# Reworking a minibinder for sulfurtransferase TusA

The target is the bacterial sulfurtransferase TusA: MRTVDARGLSCPEPVILTKKALEAGESMYQILVDNPTAKENVTRFATHQGYKVSYKEESEDYILTLKK

The starting minibinder is: SLMEEGKKIVKKVIKVLEKNGLNKIAKILKKARKFKSAKKFYKLVKKAQEKLSKIVIEGLSKGDPRINEDLQIAGILLEKIASQ

Here is the predicted structure of the unmutated complex.
């Protein structure tokens, strides 16, 4: 499982980092973001790439899990 | 100065935007570069950054091949400048 820490980053960088990570071709990823806009944008992108996306809030962070 | 270094980077971003047909956004950045006021410069850069980021994210989400690596880098560069 690969983890991408995109906390502290603003649009469009969290999506761009996620896109680069998905090039590894793994079946499961975690993406860390710290705002609702990044959560929505990464979720939409990953869904388009064929991943099922779930999330958990921890404090002010979002932990996204991407599974194929 | 940070603003003058930002203006140099914005000049390069303008070329990328024009090469890729994003002339409305390039025009905002051209206007931004003419201001001596940091407040006006960063306000217009942020406006351009928001517009470009929307285009980049929508295109990447749809798999649009027109969203090439140069446009993605341009989006990151504007975001870094606008956060000054």
């Amino acid at each position: 499982m690969r983890t991408v820490d995109a906390r502290g980053l603003s649009c469009p960088e969290p999506v761009i980092l996620t896109k680069k990570a998905l090039e590894a071709g793994e079946s499961m990823y975690q993406i860390l973001v710290d705002n609702p806009t990044a959560k929505e944008n990464v979720t939409r992108f990953a869904t388009h790439q064929g991943y099922k996306v779930s999330y958990k809030e921890e404090s002010e962070d979002y932990i996204l899990t991407l599974k194929k | 100065s940070l603003m003058e270094e930002g203006k140099k980077i914005v000049k390069k971003v303008i070329k990328v935007l024009e090469k890729n047909g994003l002339n409305k956004i390039a025009k905002i950045l051209k206007k931004a570069r003419k201001f001596k006021s940091a407040k006006k410069f960063y306000k217009l850069v942020k406006k351009a950054q928001e517009k470009l980021s929307k285009i980049v994210i929508e295109g990447l989400s749809k798999g649009d091949p027109r969203i090439n690596e140069d446009l993605q880098i341009a989006g990151i560069l504007l975001e870094k400048i606008a956060s000054q």

All structures and binding outcomes here are computed predictions, not laboratory measurements.

## Trial 1: S61E and K80R

With S61E and K80R, predicted affinity increases sharply. On binder helix 3, S61 rests against the target's F45 and makes a backbone hydrogen bond to its H48. E61 keeps the F45 contact, shifts that bond to target Q49 and adds a salt bridge with target R44. On helix 4, R80 pairs with target E13 just as lysine does. The new charge pair probably helps, though neither change is tested alone. This variant becomes the parent sequence, the base for further changes.

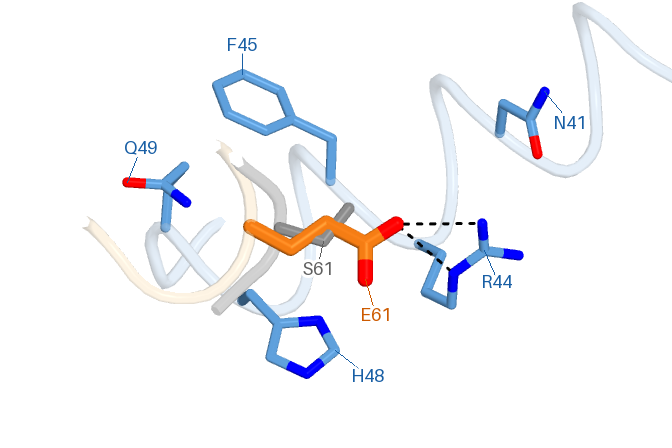
S61E, with the old side chain in gray, the new one in orange, and target residues including R44, F45 and Q49 in blue. These views use one predicted model apiece and draw its polar contacts as dashes; some don't hold up in repeat predictions, and the text doesn't count them.

## Trial 2: V56F and E79D

This pair ranks far worse than the parent sequence, and the model cannot place the binder reliably. V56, on helix 3, only grazes target P12 and I16, while E79, on helix 4, hydrogen-bonds to the backbone of target S10. Phenylalanine may be too bulky, or aspartate too short.

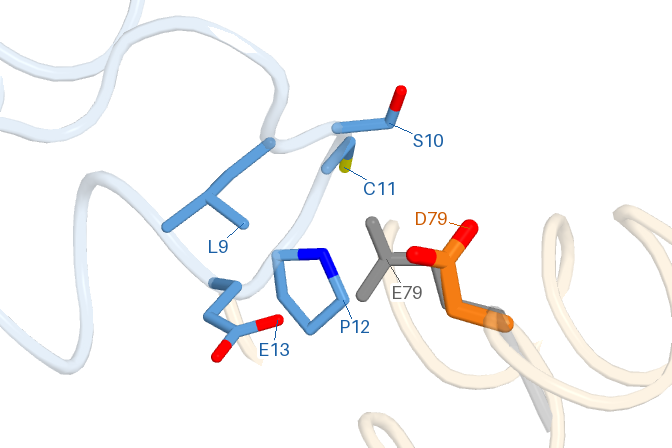
E79D overlaid on the parent's pose, near target S10 and E13.

## Trial 3: E61H and E79K

E61H with E79K is much less likely to bind, by the model, and gives no dependable complex. Histidine would give up the salt bridge to target R44, and lysine reverses the charge beside target S10 and E13. Their effects cannot be separated.

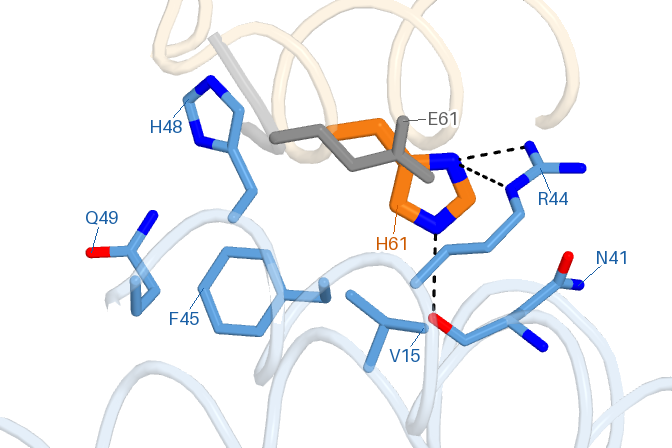
E61H beside target R44, F45 and H48.

## Trial 4: L60Y and E61Y

Predicted affinity drops steeply with tyrosines at both 60 and 61. In the parent sequence, L60 lies against target K19 and F45, and E61 pairs with target R44. Two adjacent rings might crowd this surface while removing the charge pair, but the variant's placement is too uncertain to tell.

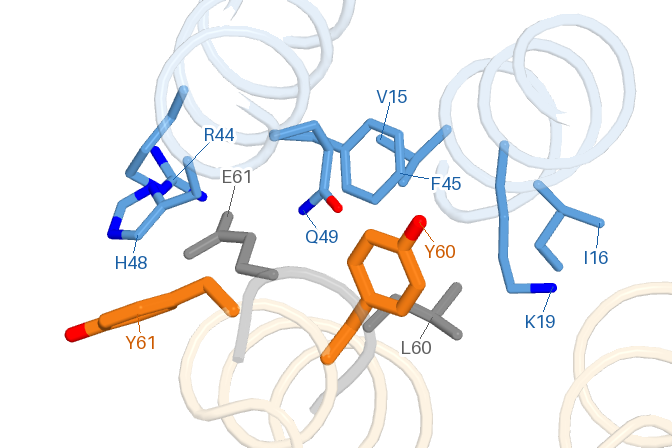
L60Y and E61Y superimposed on the parent's pose, with target K19, R44 and F45.

## Trial 5: S53I and L60S

Combining S53I and L60S ranks far lower, with no trustworthy binding arrangement. The small S53, on helix 3, fits against target C11 and P12 and hydrogen-bonds to the C11 backbone. Isoleucine has no hydroxyl to offer there, and serine at 60 lacks leucine's nonpolar bulk. Either loss could matter.

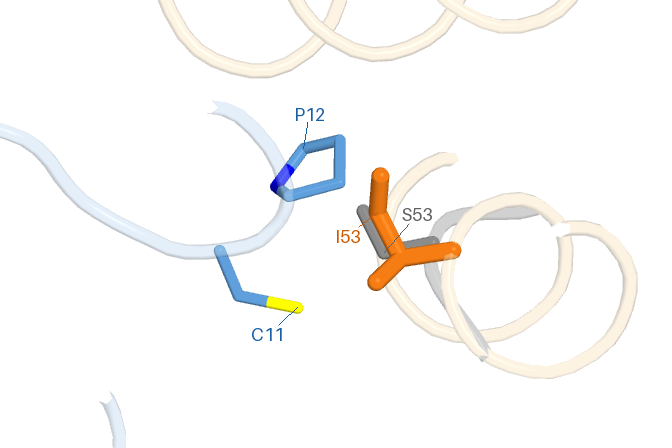
S53I laid onto the parent's pose, next to target C11 and P12.

## Trial 6: E61Y and I76R

E61Y and I76R bring a large decrease in predicted affinity and leave the binder's position unresolved. On helix 4, I76 normally touches target E13 and I16. Arginine would put a charge beside the nonpolar I16, while tyrosine at 61 cannot form a salt bridge with target R44.

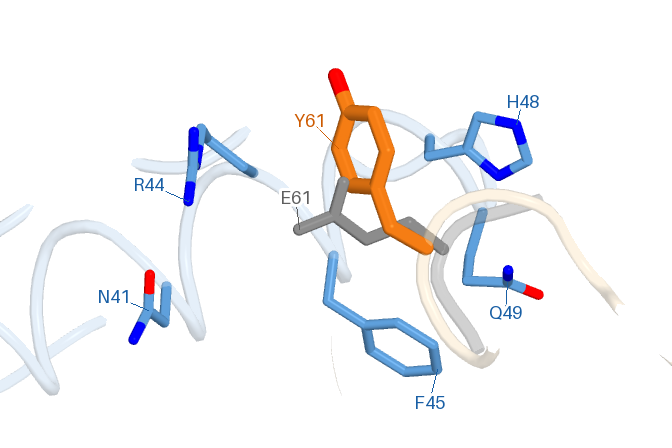
E61Y with target R44, F45 and Q49.

## Trial 7: E61D

On its own, E61D ranks worse. Aspartate keeps the salt bridge to target R44 and touches H48, but loses the contact with F45 and the backbone hydrogen bond to Q49. Charge alone seems insufficient: glutamate's extra carbon probably gives a better fit along this target helix.

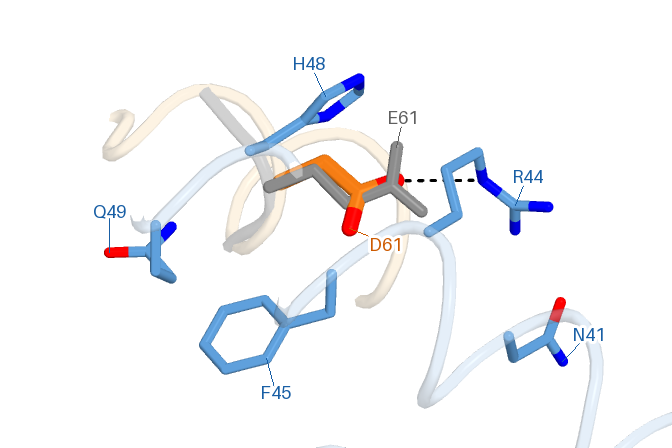
E61D facing target R44, F45, H48 and Q49.

## Trial 8: E79Q

Predicted affinity increases with E79Q. Glutamine still touches target S10, though the hydrogen bond to its backbone is gone. It also removes a negative charge close to target E13, and that relief from repulsion plausibly outweighs the lost bond. Q79 joins the parent sequence.

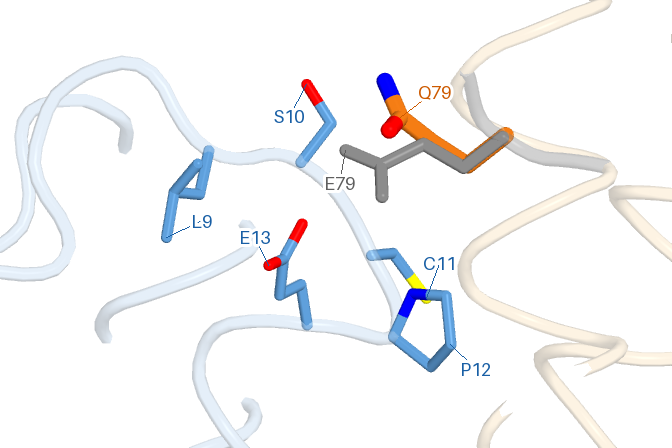
E79Q near target S10 and E13.

## Trial 9: G63K

G63K leaves the ranking essentially unchanged. This binder loop glycine has no consistent target contact, and lysine only brushes target Q49, apparently too little to matter. The parent sequence keeps G63.

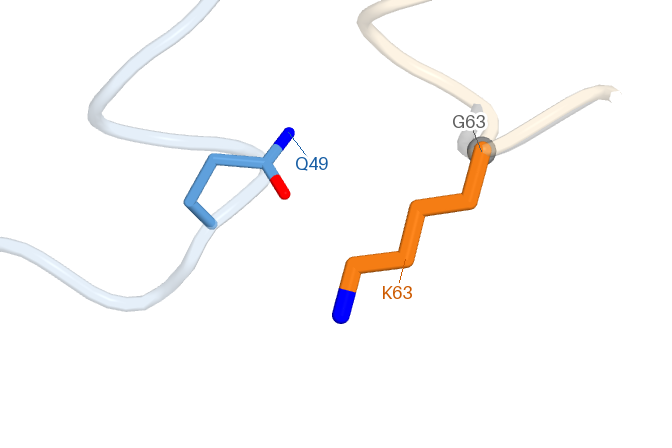
G63K and target Q49.

## Trial 10: I57F and I76H

By the model, I57F with I76H is far less likely to bind, and no reliable complex emerges. I57, on helix 3, nestles among target C11, P12, V15 and N41, where a rigid ring may fit poorly. Histidine at 76 would also be a more polar partner for target I16.

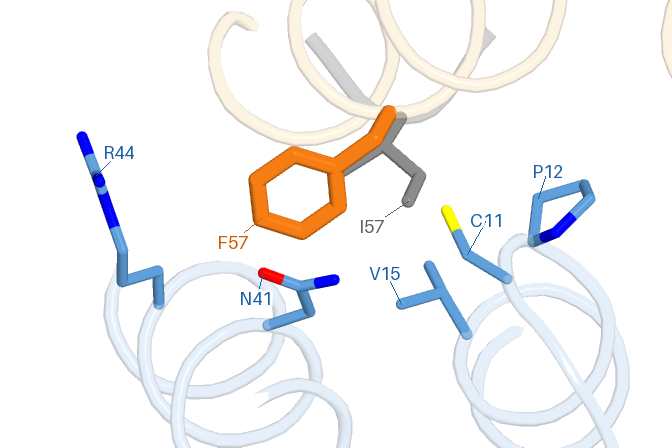
I57F among target C11, P12, V15 and N41.

## Trial 11: Q72F

The single change Q72F ranks far worse. Both side chains reach from helix 4 to target I16, but with phenylalanine, binder I76 loses its own contact with I16, and E61 loses its backbone hydrogen bond to target Q49. A ring might seem well suited to an isoleucine neighbor, yet here it appears to disturb the wider fit.

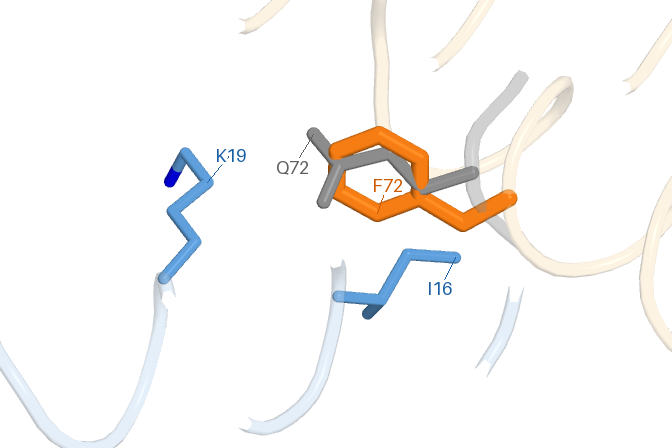
Q72F beside target I16 and K19.

## Trial 12: Q79G and S83N

Together, Q79G and S83N rank higher. Glycine gives up most of the contact with target S10, while position 83, previously unengaged one turn further along helix 4, now hydrogen-bonds to S10. Binder V56 settles against target P12, and I57 leaves target C11. This suggests a small repositioning, which cannot be credited to either change alone. Both enter the parent sequence.

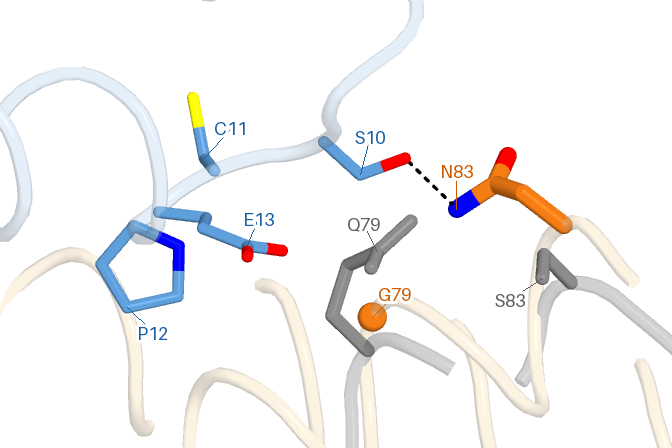
Q79G and S83N with target S10, C11, P12 and E13.

## Trial 13: E61L and N83Y

Predicted affinity decreases with E61L and N83Y. Leucine still touches target R44 and F45 but forms no salt bridge, and tyrosine meets target S10 without the hydrogen bond. Binder L60 also loses target F45. Binder E58 picks up the pairing with R44 and I57 regains target C11, but these gains apparently fall short.

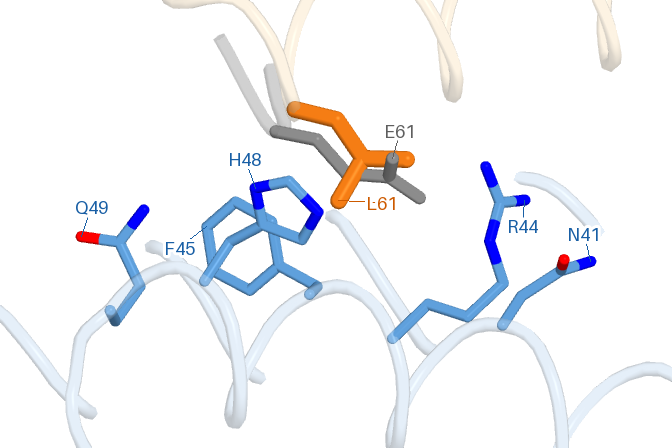
E61L against target R44 and F45.

## Trial 14: S53N and I57L

The variant with S53N and I57L ranks lower. Asparagine stays against target C11 but loses the backbone hydrogen bond and the P12 contact. Leucine keeps isoleucine's partners and adds C11. The contacts point toward position 53 as the cause, although the trial does not isolate it.

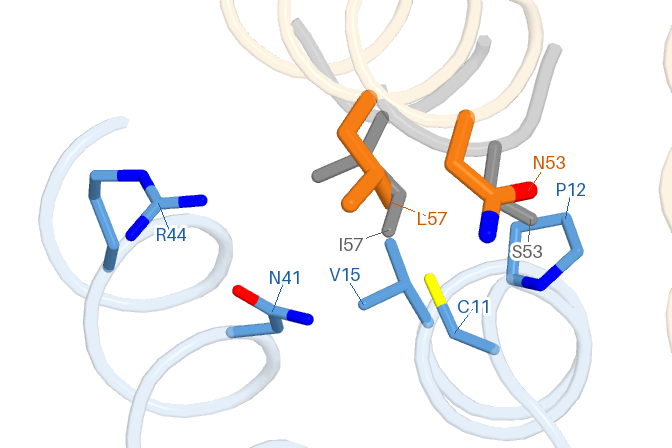
S53N and I57L near target C11, P12, V15 and N41.

## Trial 15: I57Y and E61L

I57Y plus E61L is less likely to bind, by the model. Tyrosine gains a hydrogen bond to the backbone of target N41 but leaves P12. Leucine forfeits the salt bridge to target R44, and its backbone bonds to H48 instead of Q49. Binder S53 also loses its bond to target C11 and its P12 contact, and both L60 and L61 are off target F45, suggesting that helix 3 sits less snugly.

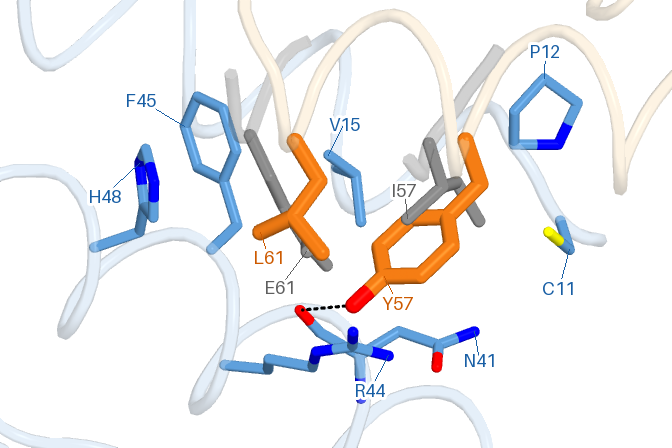
I57Y and E61L with target P12, N41, R44 and H48.

## Trial 16: E61D and R80Q

With E61D and R80Q, the design ranks worse. D61 retains the salt bridge to target R44 but not the backbone bond to Q49. Neutral Q80 hardly reaches target E13, so that salt bridge disappears. Since E61D alone already lowers predicted affinity, the cost of R80Q remains unclear.

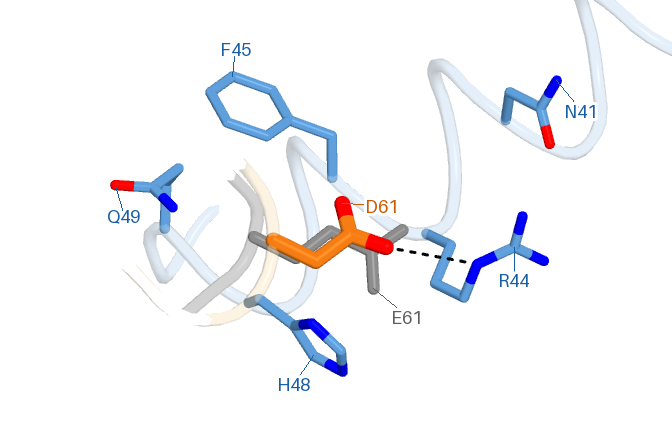
E61D alongside target R44, F45 and H48.

## Trial 17: V13I and I76V

Predicted affinity holds about steady with V13I and I76V, and neither is kept. Binder position 13, on helix 1, makes no lasting target contact either way. The smaller V76 keeps target E13 but loses I16, so modest trimming here seems tolerated.

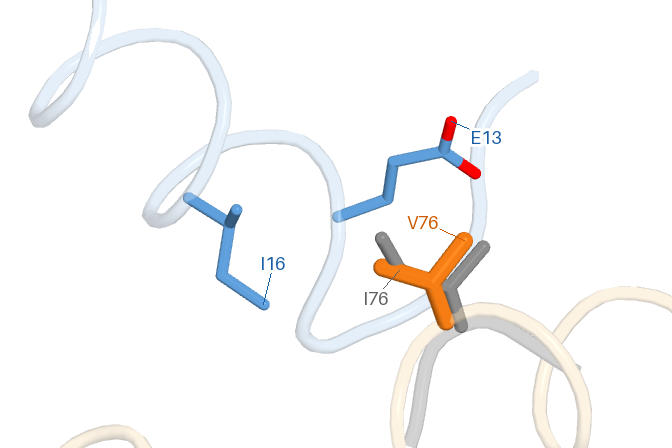
I76V next to target E13 and I16.

## Trial 18: Q49S and S53F

Q49S with S53F lowers predicted affinity. In the parent sequence, both helix 3 residues hydrogen-bond to the backbone of target C11. The shorter S49 scarcely reaches it, and F53 covers C11 and P12 without bonding. A salt bridge from binder E69 to target K20 also vanishes. These lost polar contacts probably explain the decline.

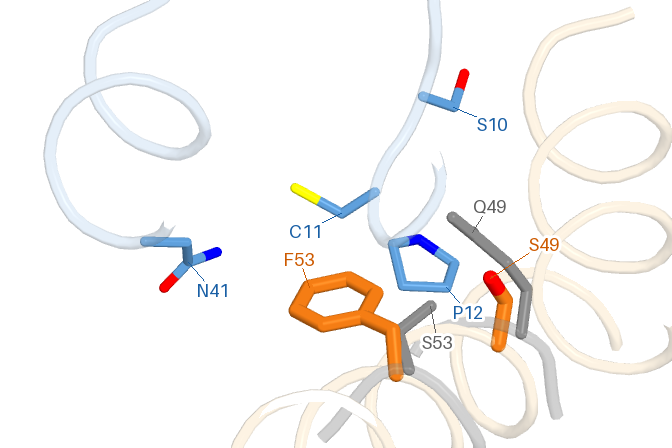
Q49S and S53F by target S10, C11 and P12.

## The final design

The best design comes from trial 12 and ranks far above the start, from which it differs by S61E, E79G, K80R and S83N.

Its sequence is: SLMEEGKKIVKKVIKVLEKNGLNKIAKILKKARKFKSAKKFYKLVKKAQEKLSKIVIEGLEKGDPRINEDLQIAGILLGRIANQ

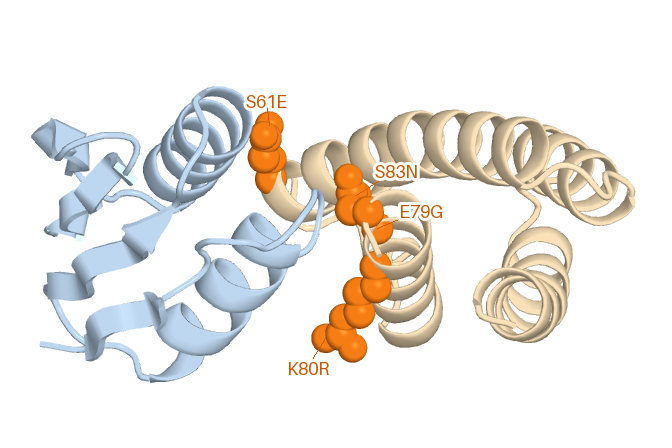
The final complex, with the target in pale blue, the binder in pale orange and side chains that differ from the start as orange spheres.

## What TusA wants from a binder

On binder helix 3, the predictions favor hydrogen-bonding side chains, Q49 and a small S53, facing the backbone of target C11. Aliphatic V56, I57 and L60 cover the target surface formed by P12, V15, K19 and F45. At 61, glutamate offers both a charge to match target R44 and a length that outperforms aspartate.

On helix 4, the favored design pairs E69 with target K20 and a positive residue at 80 with target E13. Q72 and I76 lie against target I16, with valine apparently acceptable at 76. Position 79 does best uncharged, and the top variant combines glycine there with N83 bonding to target S10.

The predictions argue against phenylalanine at 72, a shortened side chain at 61 and a negative charge at 79. Variants with aromatic rings at 53, 56, 57, 60 or 61, or with arginine or histidine at 76, also rank lower, though that evidence comes only from paired changes.